# Editing a minibinder against a bacterial toxin

The starting design is an 88-residue helical minibinder that lays its third helix against the helices of its target, a toxin from Gammaproteobacteria.

The target sequence: MSRYRLAPAADQDIEAIATYTFETWGEQQTELYLDSLAKLFSTIAESPYLGRERKEIRSGIFSRNHQKHIIFYRVSEDWVEILRVLHHARDVEGAFE

The starting binder: DDDDDDLDEEVIERLIEVAERARNERGISEEEYERLIEFIRRNAKDIRKLSPSQAQALIWRFKQYVENPGESVEEFLENVRRFLRRAR

On that helix, Trp60 rests among the toxin's Leu6, Ile14, Leu34 and Ala38, while Arg61 forms a salt bridge with toxin Asp11. The binder's next loop and fourth helix reach the toxin's N-terminal region.

Nothing here is measured in a lab: every structure and outcome is a computed prediction. Each design is compared with the parent sequence, the best so far, and its edits are carried forward only if it improves on that parent.

## Pro52→Leu and Gln56→Glu

Binder Pro52 touches toxin Phe22, and binder Gln56 hydrogen-bonds to the backbone of toxin Glu27. What do leucine and glutamate here do to complex formation?

It is predicted to be disfavoured. Leucine keeps proline's contact, but the glutamate lies near toxin Glu27 and Glu31, making charge repulsion the likely problem.

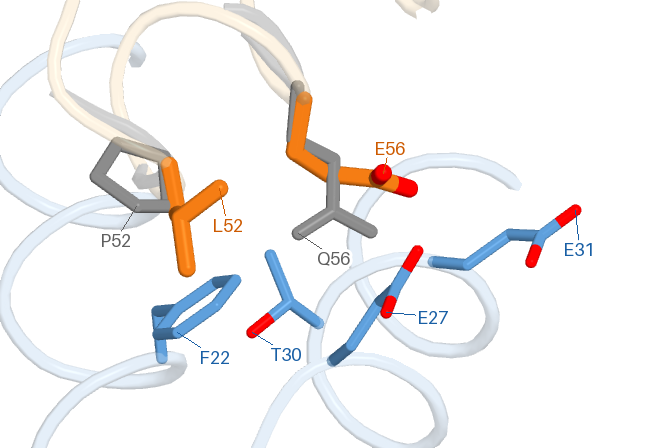
Gln56→Glu and Pro52→Leu near toxin Phe22, Glu27 and Glu31, with old side chains gray, new ones orange and target residues blue. The close-ups each come from a single predicted structure, whose polar contacts are dashed; the description keeps to bonds found in a majority of the models.

## Gln56→His and Asn68→Trp

The binder's Gln56 and Asn68 hydrogen-bond to the toxin backbone at Glu27 and Tyr4, respectively. Are histidine and tryptophan a gain, a loss or neutral for binding?

A predicted loss. Both rings pack against the toxin, but neither keeps its predecessor's hydrogen bond, which may cost more than the packing repays.

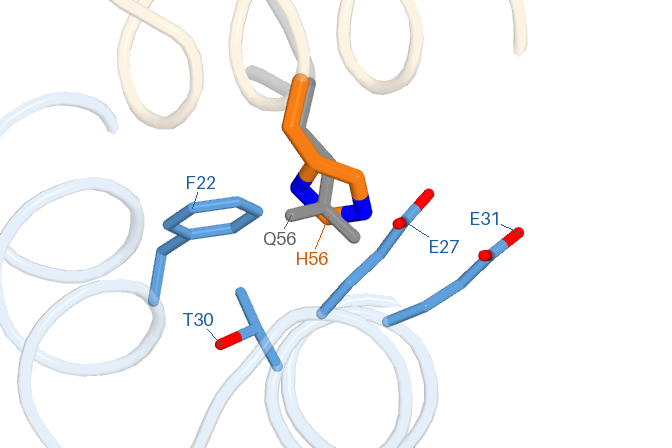
Gln56→His beside toxin Phe22, Glu27, Thr30 and Glu31.

## Gln54→Phe and Gln56→Leu

Binder Gln54 grazes toxin Glu15, while binder Gln56 lies against toxin Glu27 and Thr30. Are two hydrophobic replacements likely to make the binder stickier?

Yes, it is predicted to be stickier, and both edits are kept. The leucine spreads across toxin Phe22, Glu27, Thr30 and Glu31, whereas the phenylalanine only brushes toxin Thr19. Even glutamates have carbon stems to pack against, so this patch may suit leucine, though neither edit is tested alone.

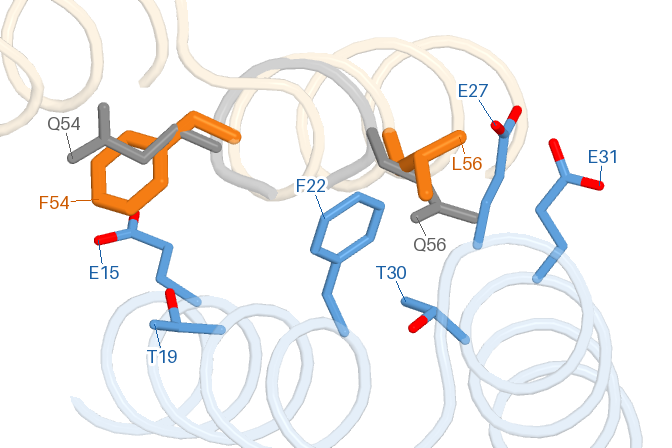
Gln56→Leu and Gln54→Phe with toxin Glu15, Thr19, Phe22 and Glu27.

## Arg61→Asn and Asn68→Tyr

Binder Arg61 pairs with toxin Asp11 and leans on toxin Leu6; binder Asn68 touches toxin Tyr4. How does complex formation respond to asparagine and tyrosine?

It is predicted to be strongly disfavoured. The tyrosine contacts toxin Tyr4 and Ser42, but the short, neutral asparagine hardly reaches toxin Asp11. The missing salt bridge is a plausible cause.

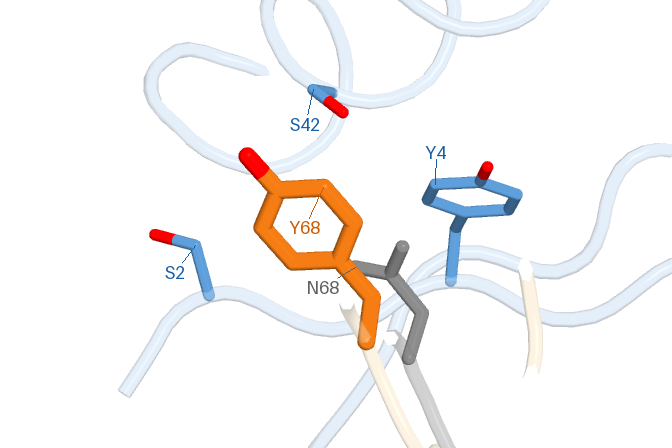
Asn68→Tyr near toxin Ser2, Tyr4 and Ser42.

## Leu56→Phe and Arg61→Leu

Binder Leu56 covers the patch around toxin Phe22, and binder Arg61 holds toxin Asp11. With phenylalanine and leucine, does binding gain, lose or stay level?

The prediction is a loss. The ring meets the same residues as its predecessor, while binder Leu61 finds no lasting contact. A hydrophobic side chain seems a poor substitute for a charge pair.

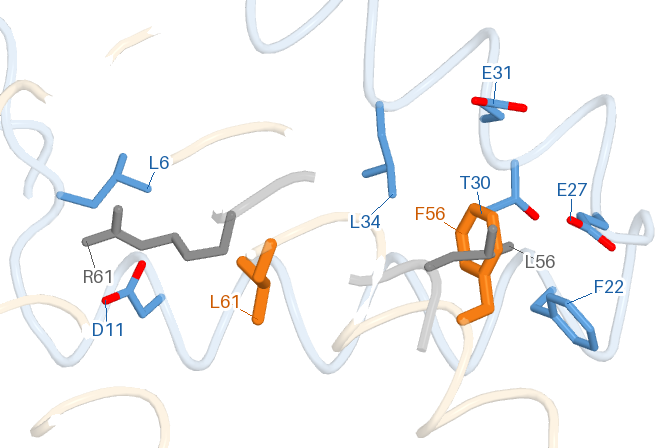
Leu56→Phe and Arg61→Leu with toxin Leu6, Asp11, Phe22 and Glu27.

## Ala57→Val and Glu71→Met

Binder Ala57 skims toxin Ala18 and Leu34, and Glu71, in the binder's loop, has no stable partner. Should valine and methionine make a stickier binder?

Yes, by prediction, and both join the parent sequence. Valine packs against toxin Glu15 and methionine against toxin Arg5, which also regains a salt bridge with binder Glu75. Both edits may fill underused space.

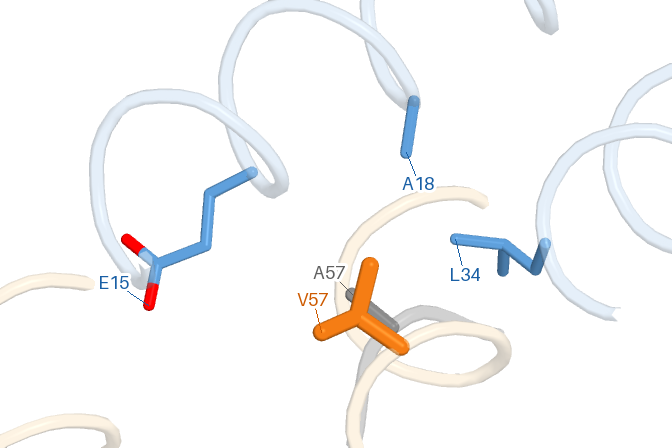
Ala57→Val among toxin Glu15, Ala18 and Leu34.

## Val57→Arg, Met71→Ile and Arg86→Lys

The binder's Val57 and Met71 touch toxin Glu15 and Arg5, respectively, and Arg86, on its fourth helix, pairs with toxin Glu15. What happens to complex formation when all three change?

It is predicted to suffer greatly. The new arginine bridges to toxin Glu15 and hydrogen-bonds to toxin Thr19, but the isoleucine and lysine lose touch with the target. Those losses probably outweigh the new bonds.

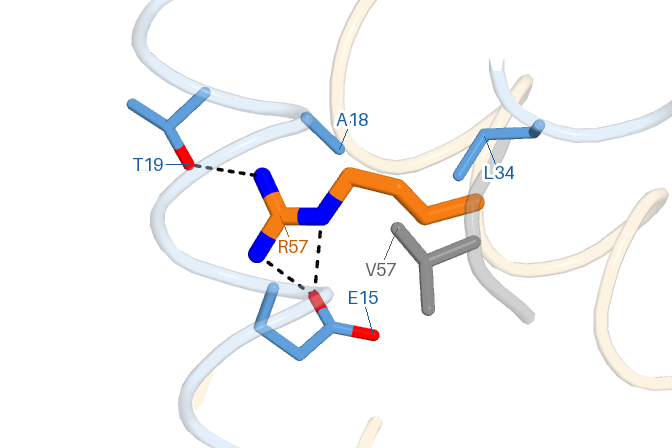
Val57→Arg with toxin Glu15, Ala18 and Thr19.

## Val57→Lys and Phe83→Tyr

The binder's Val57 and its fourth-helix Phe83 both rest on toxin Glu15. Are lysine and tyrosine a gain, a loss or neutral?

A large predicted loss, although the lysine bridges to toxin Asp11 and Glu15. The tyrosine makes only glancing contact, binder Ser53 lets go of toxin Thr19, and binder Glu75 loses its bridge to toxin Arg5. New charge pairs apparently need not compensate for disturbed contacts elsewhere.

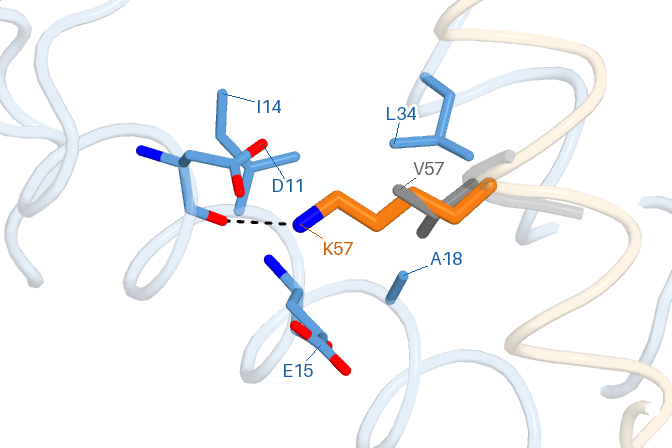
Val57→Lys with toxin Asp11, Ile14 and Glu15.

## Trp60→Leu and Arg61→Leu

Binder Trp60 sits among toxin Leu6, Ile14, Leu34 and Ala38, and binder Arg61 pairs with toxin Asp11. Would two leucines be stickier?

No, they are predicted to be far less sticky. Binder Leu60 packs only against toxin Leu34, and binder Leu61 scarcely meets the target. Reduced packing, the broken salt bridge or both could be responsible.

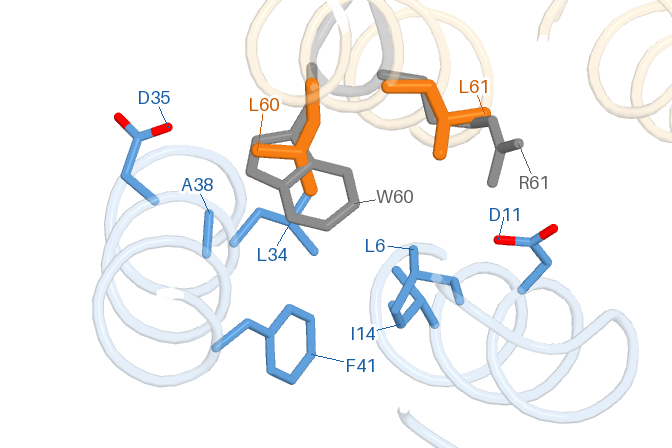
Trp60→Leu and Arg61→Leu with toxin Leu6, Asp11, Ile14 and Leu34.

## Asp8→Gly and Trp60→Val

Asp8, on the binder's first helix, has no lasting target contact, whereas its Trp60 packs broadly and hydrogen-bonds to the backbone of toxin Leu34. How do glycine and valine affect complex formation?

It is predicted to be favoured, so both are carried forward. Valine touches toxin Leu34 and Asp35, binder Ser53 reaches toxin Ala18, and binder Lys63 pairs with toxin Glu31. A smaller side chain may let the helix settle differently, and removing an acid may help against this acidic surface.

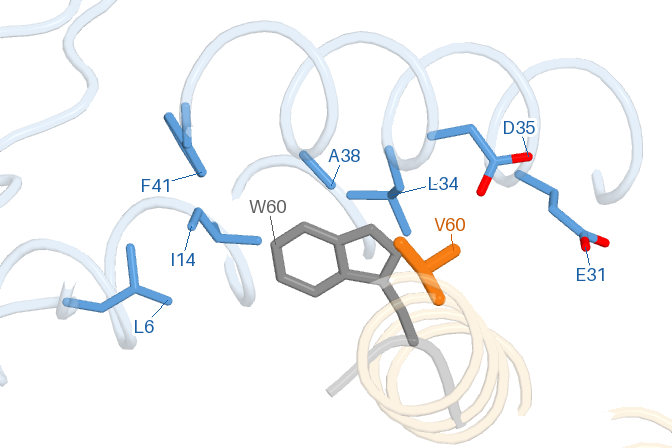
Trp60→Val with toxin Leu6, Ile14, Leu34 and Asp35.

## Phe54→Met and Leu56→Pro

Binder Phe54 now rests on toxin Glu15, and binder Leu56 spans toxin Phe22, Glu27, Thr30 and Glu31. Do methionine and proline bring a gain, a loss or no change?

A modelled loss. Methionine preserves the old contact, but proline retains only toxin Thr30 and Glu31. Lacking a backbone amide hydrogen, it may also strain the helix.

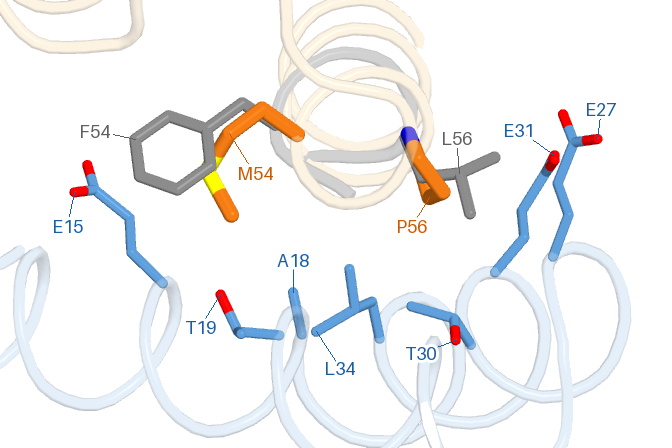
Leu56→Pro and Phe54→Met with toxin Glu15, Thr30 and Glu31.

## Leu56→Lys and Met71→Tyr

Binder Leu56 lies by toxin Phe22 and Glu27, and binder Met71 against toxin Arg5. Are lysine and tyrosine likely to add stickiness?

No, the binder is predicted to be much less sticky. Lysine pairs with toxin Glu27 and tyrosine meets toxin Leu6, but the whole binder shifts, separating its Pro52 from toxin Phe22 and its Arg14 from toxin Glu31. The new seating seems to cost more than it offers.

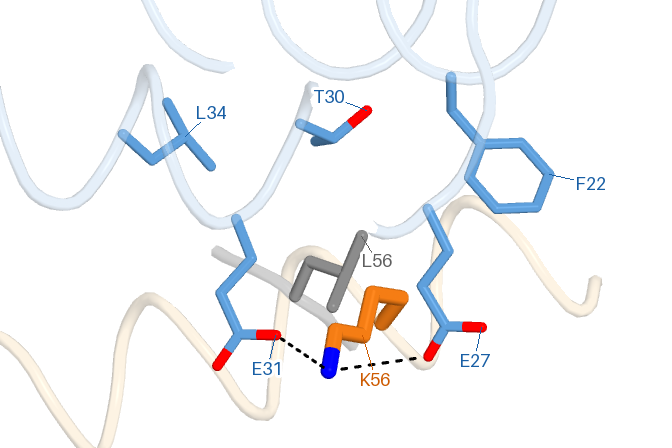
Leu56→Lys near toxin Phe22, Glu27 and Glu31.

## Ile59→Asn and Arg61→His

On the binder's third helix, Ile59 just brushes toxin Glu31 and Arg61 bridges to toxin Asp11. What do asparagine and histidine mean for complex formation?

It is computed to be strongly disfavoured. Histidine, shorter and mostly neutral, loses the bridge, which is a likely reason. Asparagine stays marginal to the interface, though it could weaken the helix.

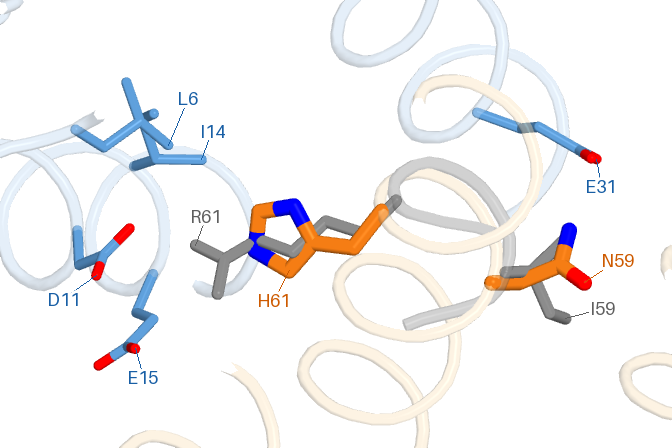
Arg61→His and Ile59→Asn with toxin Leu6, Asp11 and Glu31.

## Phe54→Lys and Val60→Tyr

Binder Phe54 contacts toxin Glu15, and binder Val60 contacts toxin Leu34 and Asp35. Is the lysine and tyrosine variant a gain, a loss or neutral?

A heavy predicted loss. Lysine merely grazes toxin Thr19, tyrosine lies against toxin Leu34 and Ala38, and binder Lys63 loses its bridges to toxin Glu31 and Asp35. The bulky ring may keep those charges apart.

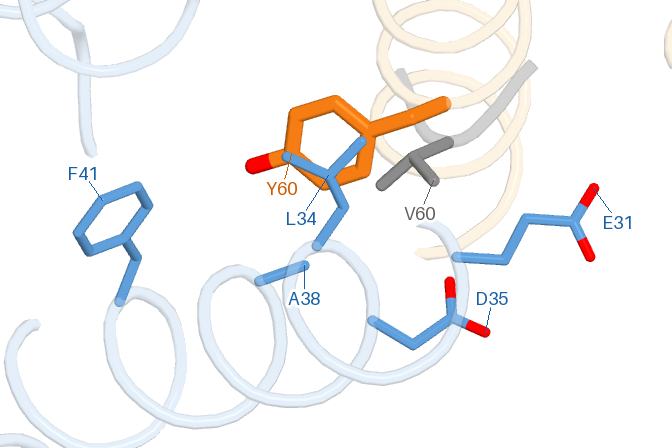
Val60→Tyr with toxin Glu31, Leu34, Asp35 and Ala38.

## Gln64→Ile, Met71→Pro and Phe83→Tyr

The binder's Gln64, late in the third helix, touches toxin Tyr4 and Ala38; its Met71 and Phe83 touch toxin Arg5 and Glu15. Will these three edits make it stickier?

No, it is expected to be far less sticky. Isoleucine and tyrosine keep the same partners, while proline nearly loses toxin Arg5. The contacts alone don't explain so large a drop.

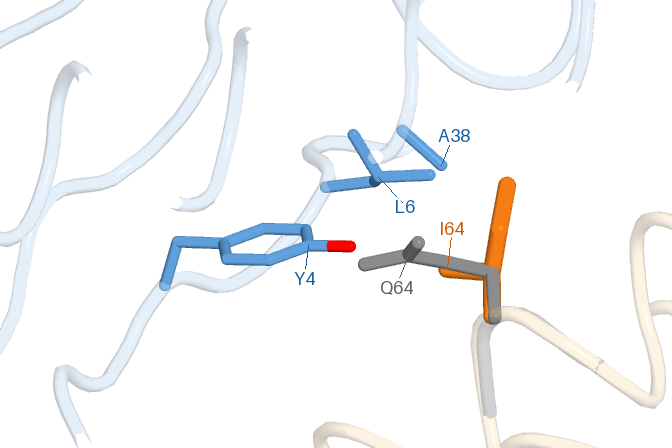
Gln64→Ile near toxin Tyr4, Leu6 and Ala38, with the old binder laid onto the new pose.

## Ser53→Tyr, Val57→Tyr and Arg61→Asn

The binder's Ser53 hydrogen-bonds to toxin Thr19, its Val57 now skims toxin Ala18 and Leu34, and its Arg61 pairs with toxin Asp11. How does complex formation fare with two tyrosines and an asparagine?

It is predicted to be strongly disfavoured. The binder cannot be placed reliably, so there are no new contacts to interpret. Crowding and the loss of arginine's charge are only guesses.

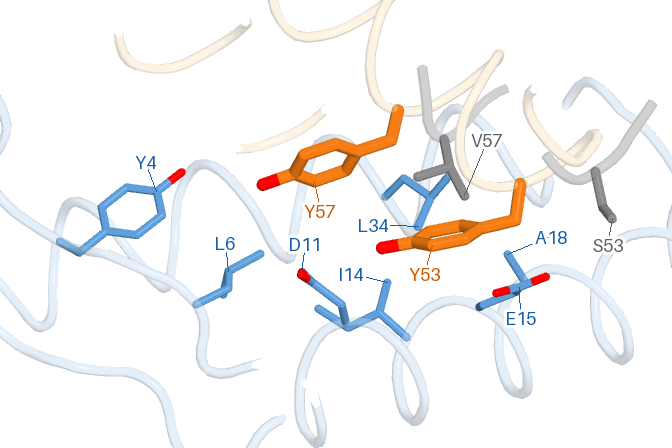
Ser53→Tyr and Val57→Tyr with toxin Asp11, Glu15, Ala18 and Leu34.

## Leu7→Arg, Arg35→Glu and Ser53→Pro

Leu7 and Arg35, on the binder's first two helices, have no regular target partners. Its Ser53 touches toxin Ala18, Thr19 and Phe22. Do the three edits add up to a gain, a loss or neither?

A predicted gain, and all three are kept. Proline retains the packing without serine's hydrogen bond, and the other two stay off the interface. Proline often suits a helix's first turn and may steady this one, but the contacts don't show which edit helps.

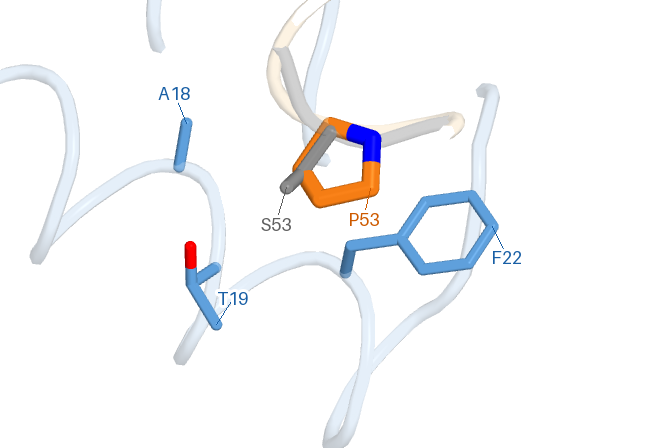
Ser53→Pro beside toxin Ala18, Thr19 and Phe22.

## Arg61→Phe and Asn68→Ser

Binder Arg61 pairs with toxin Asp11, and binder Asn68 now touches toxin Met1 and Ser2. Are phenylalanine and serine likely to stick better?

No, much worse, according to the prediction. The ring meets toxin Leu6 and serine bonds to the backbone of toxin Ser2, but the salt bridge disappears, as does binder Gly70's hydrogen bond to toxin Arg5. Again, packing appears unable to replace that charge.

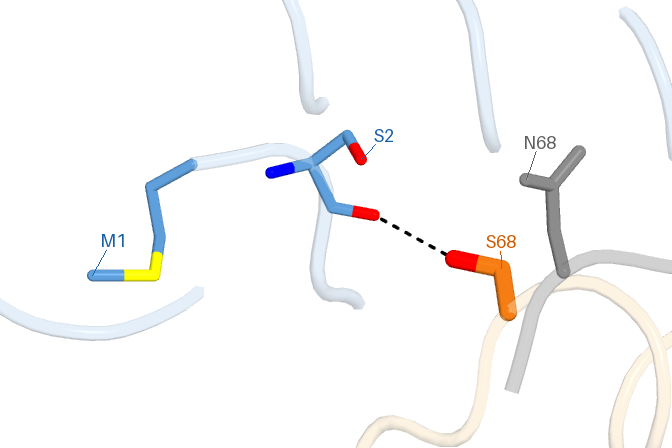
Asn68→Ser beside toxin Met1 and Ser2.

## The resulting binder

The best design combines Leu7→Arg, Asp8→Gly, Arg35→Glu, Ser53→Pro, Gln54→Phe, Gln56→Leu, Ala57→Val, Trp60→Val and Glu71→Met. It is predicted to bind far better than the starting design, with a confidently modelled interface.

Its sequence: DDDDDDRGEEVIERLIEVAERARNERGISEEEYEELIEFIRRNAKDIRKLSPPFALVLIVRFKQYVENPGMSVEEFLENVRRFLRRAR

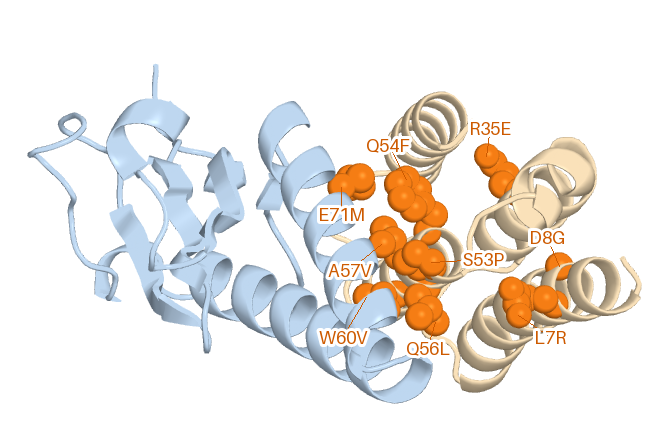
The whole final complex, with the target pale blue, the binder pale orange and side chains that differ from the start as orange spheres.

## What this target wants

The predictions favour a third helix that combines compact hydrophobic packing with well-placed positive charge. The binder's Pro52, Pro53 and Leu56 gather around toxin Phe22, its Phe54 and fourth-helix Phe83 cover toxin Glu15, and its small Val60 meets toxin Leu34. Valine also appears to suit binder position 57.

The most consistent signal is binder Arg61 facing toxin Asp11: every design replacing it is predicted to be worse, although each carries other edits. The binder's Arg14, Lys63 and Arg86 add salt bridges to the toxin's acids. At the toxin's N-terminal strand, binder Gln64 hydrogen-bonds to toxin Tyr4, while binder Gly70, Met71 and Glu75 engage toxin Arg5.

With the caveat that no edit is isolated, the predictions argue against a charge or proline at binder position 56, long basic side chains at 57, bulky rings at 60, and replacements at 71 that give up toxin Arg5. They favour preserving the existing packing and charge pairs over adding a salt bridge at their expense.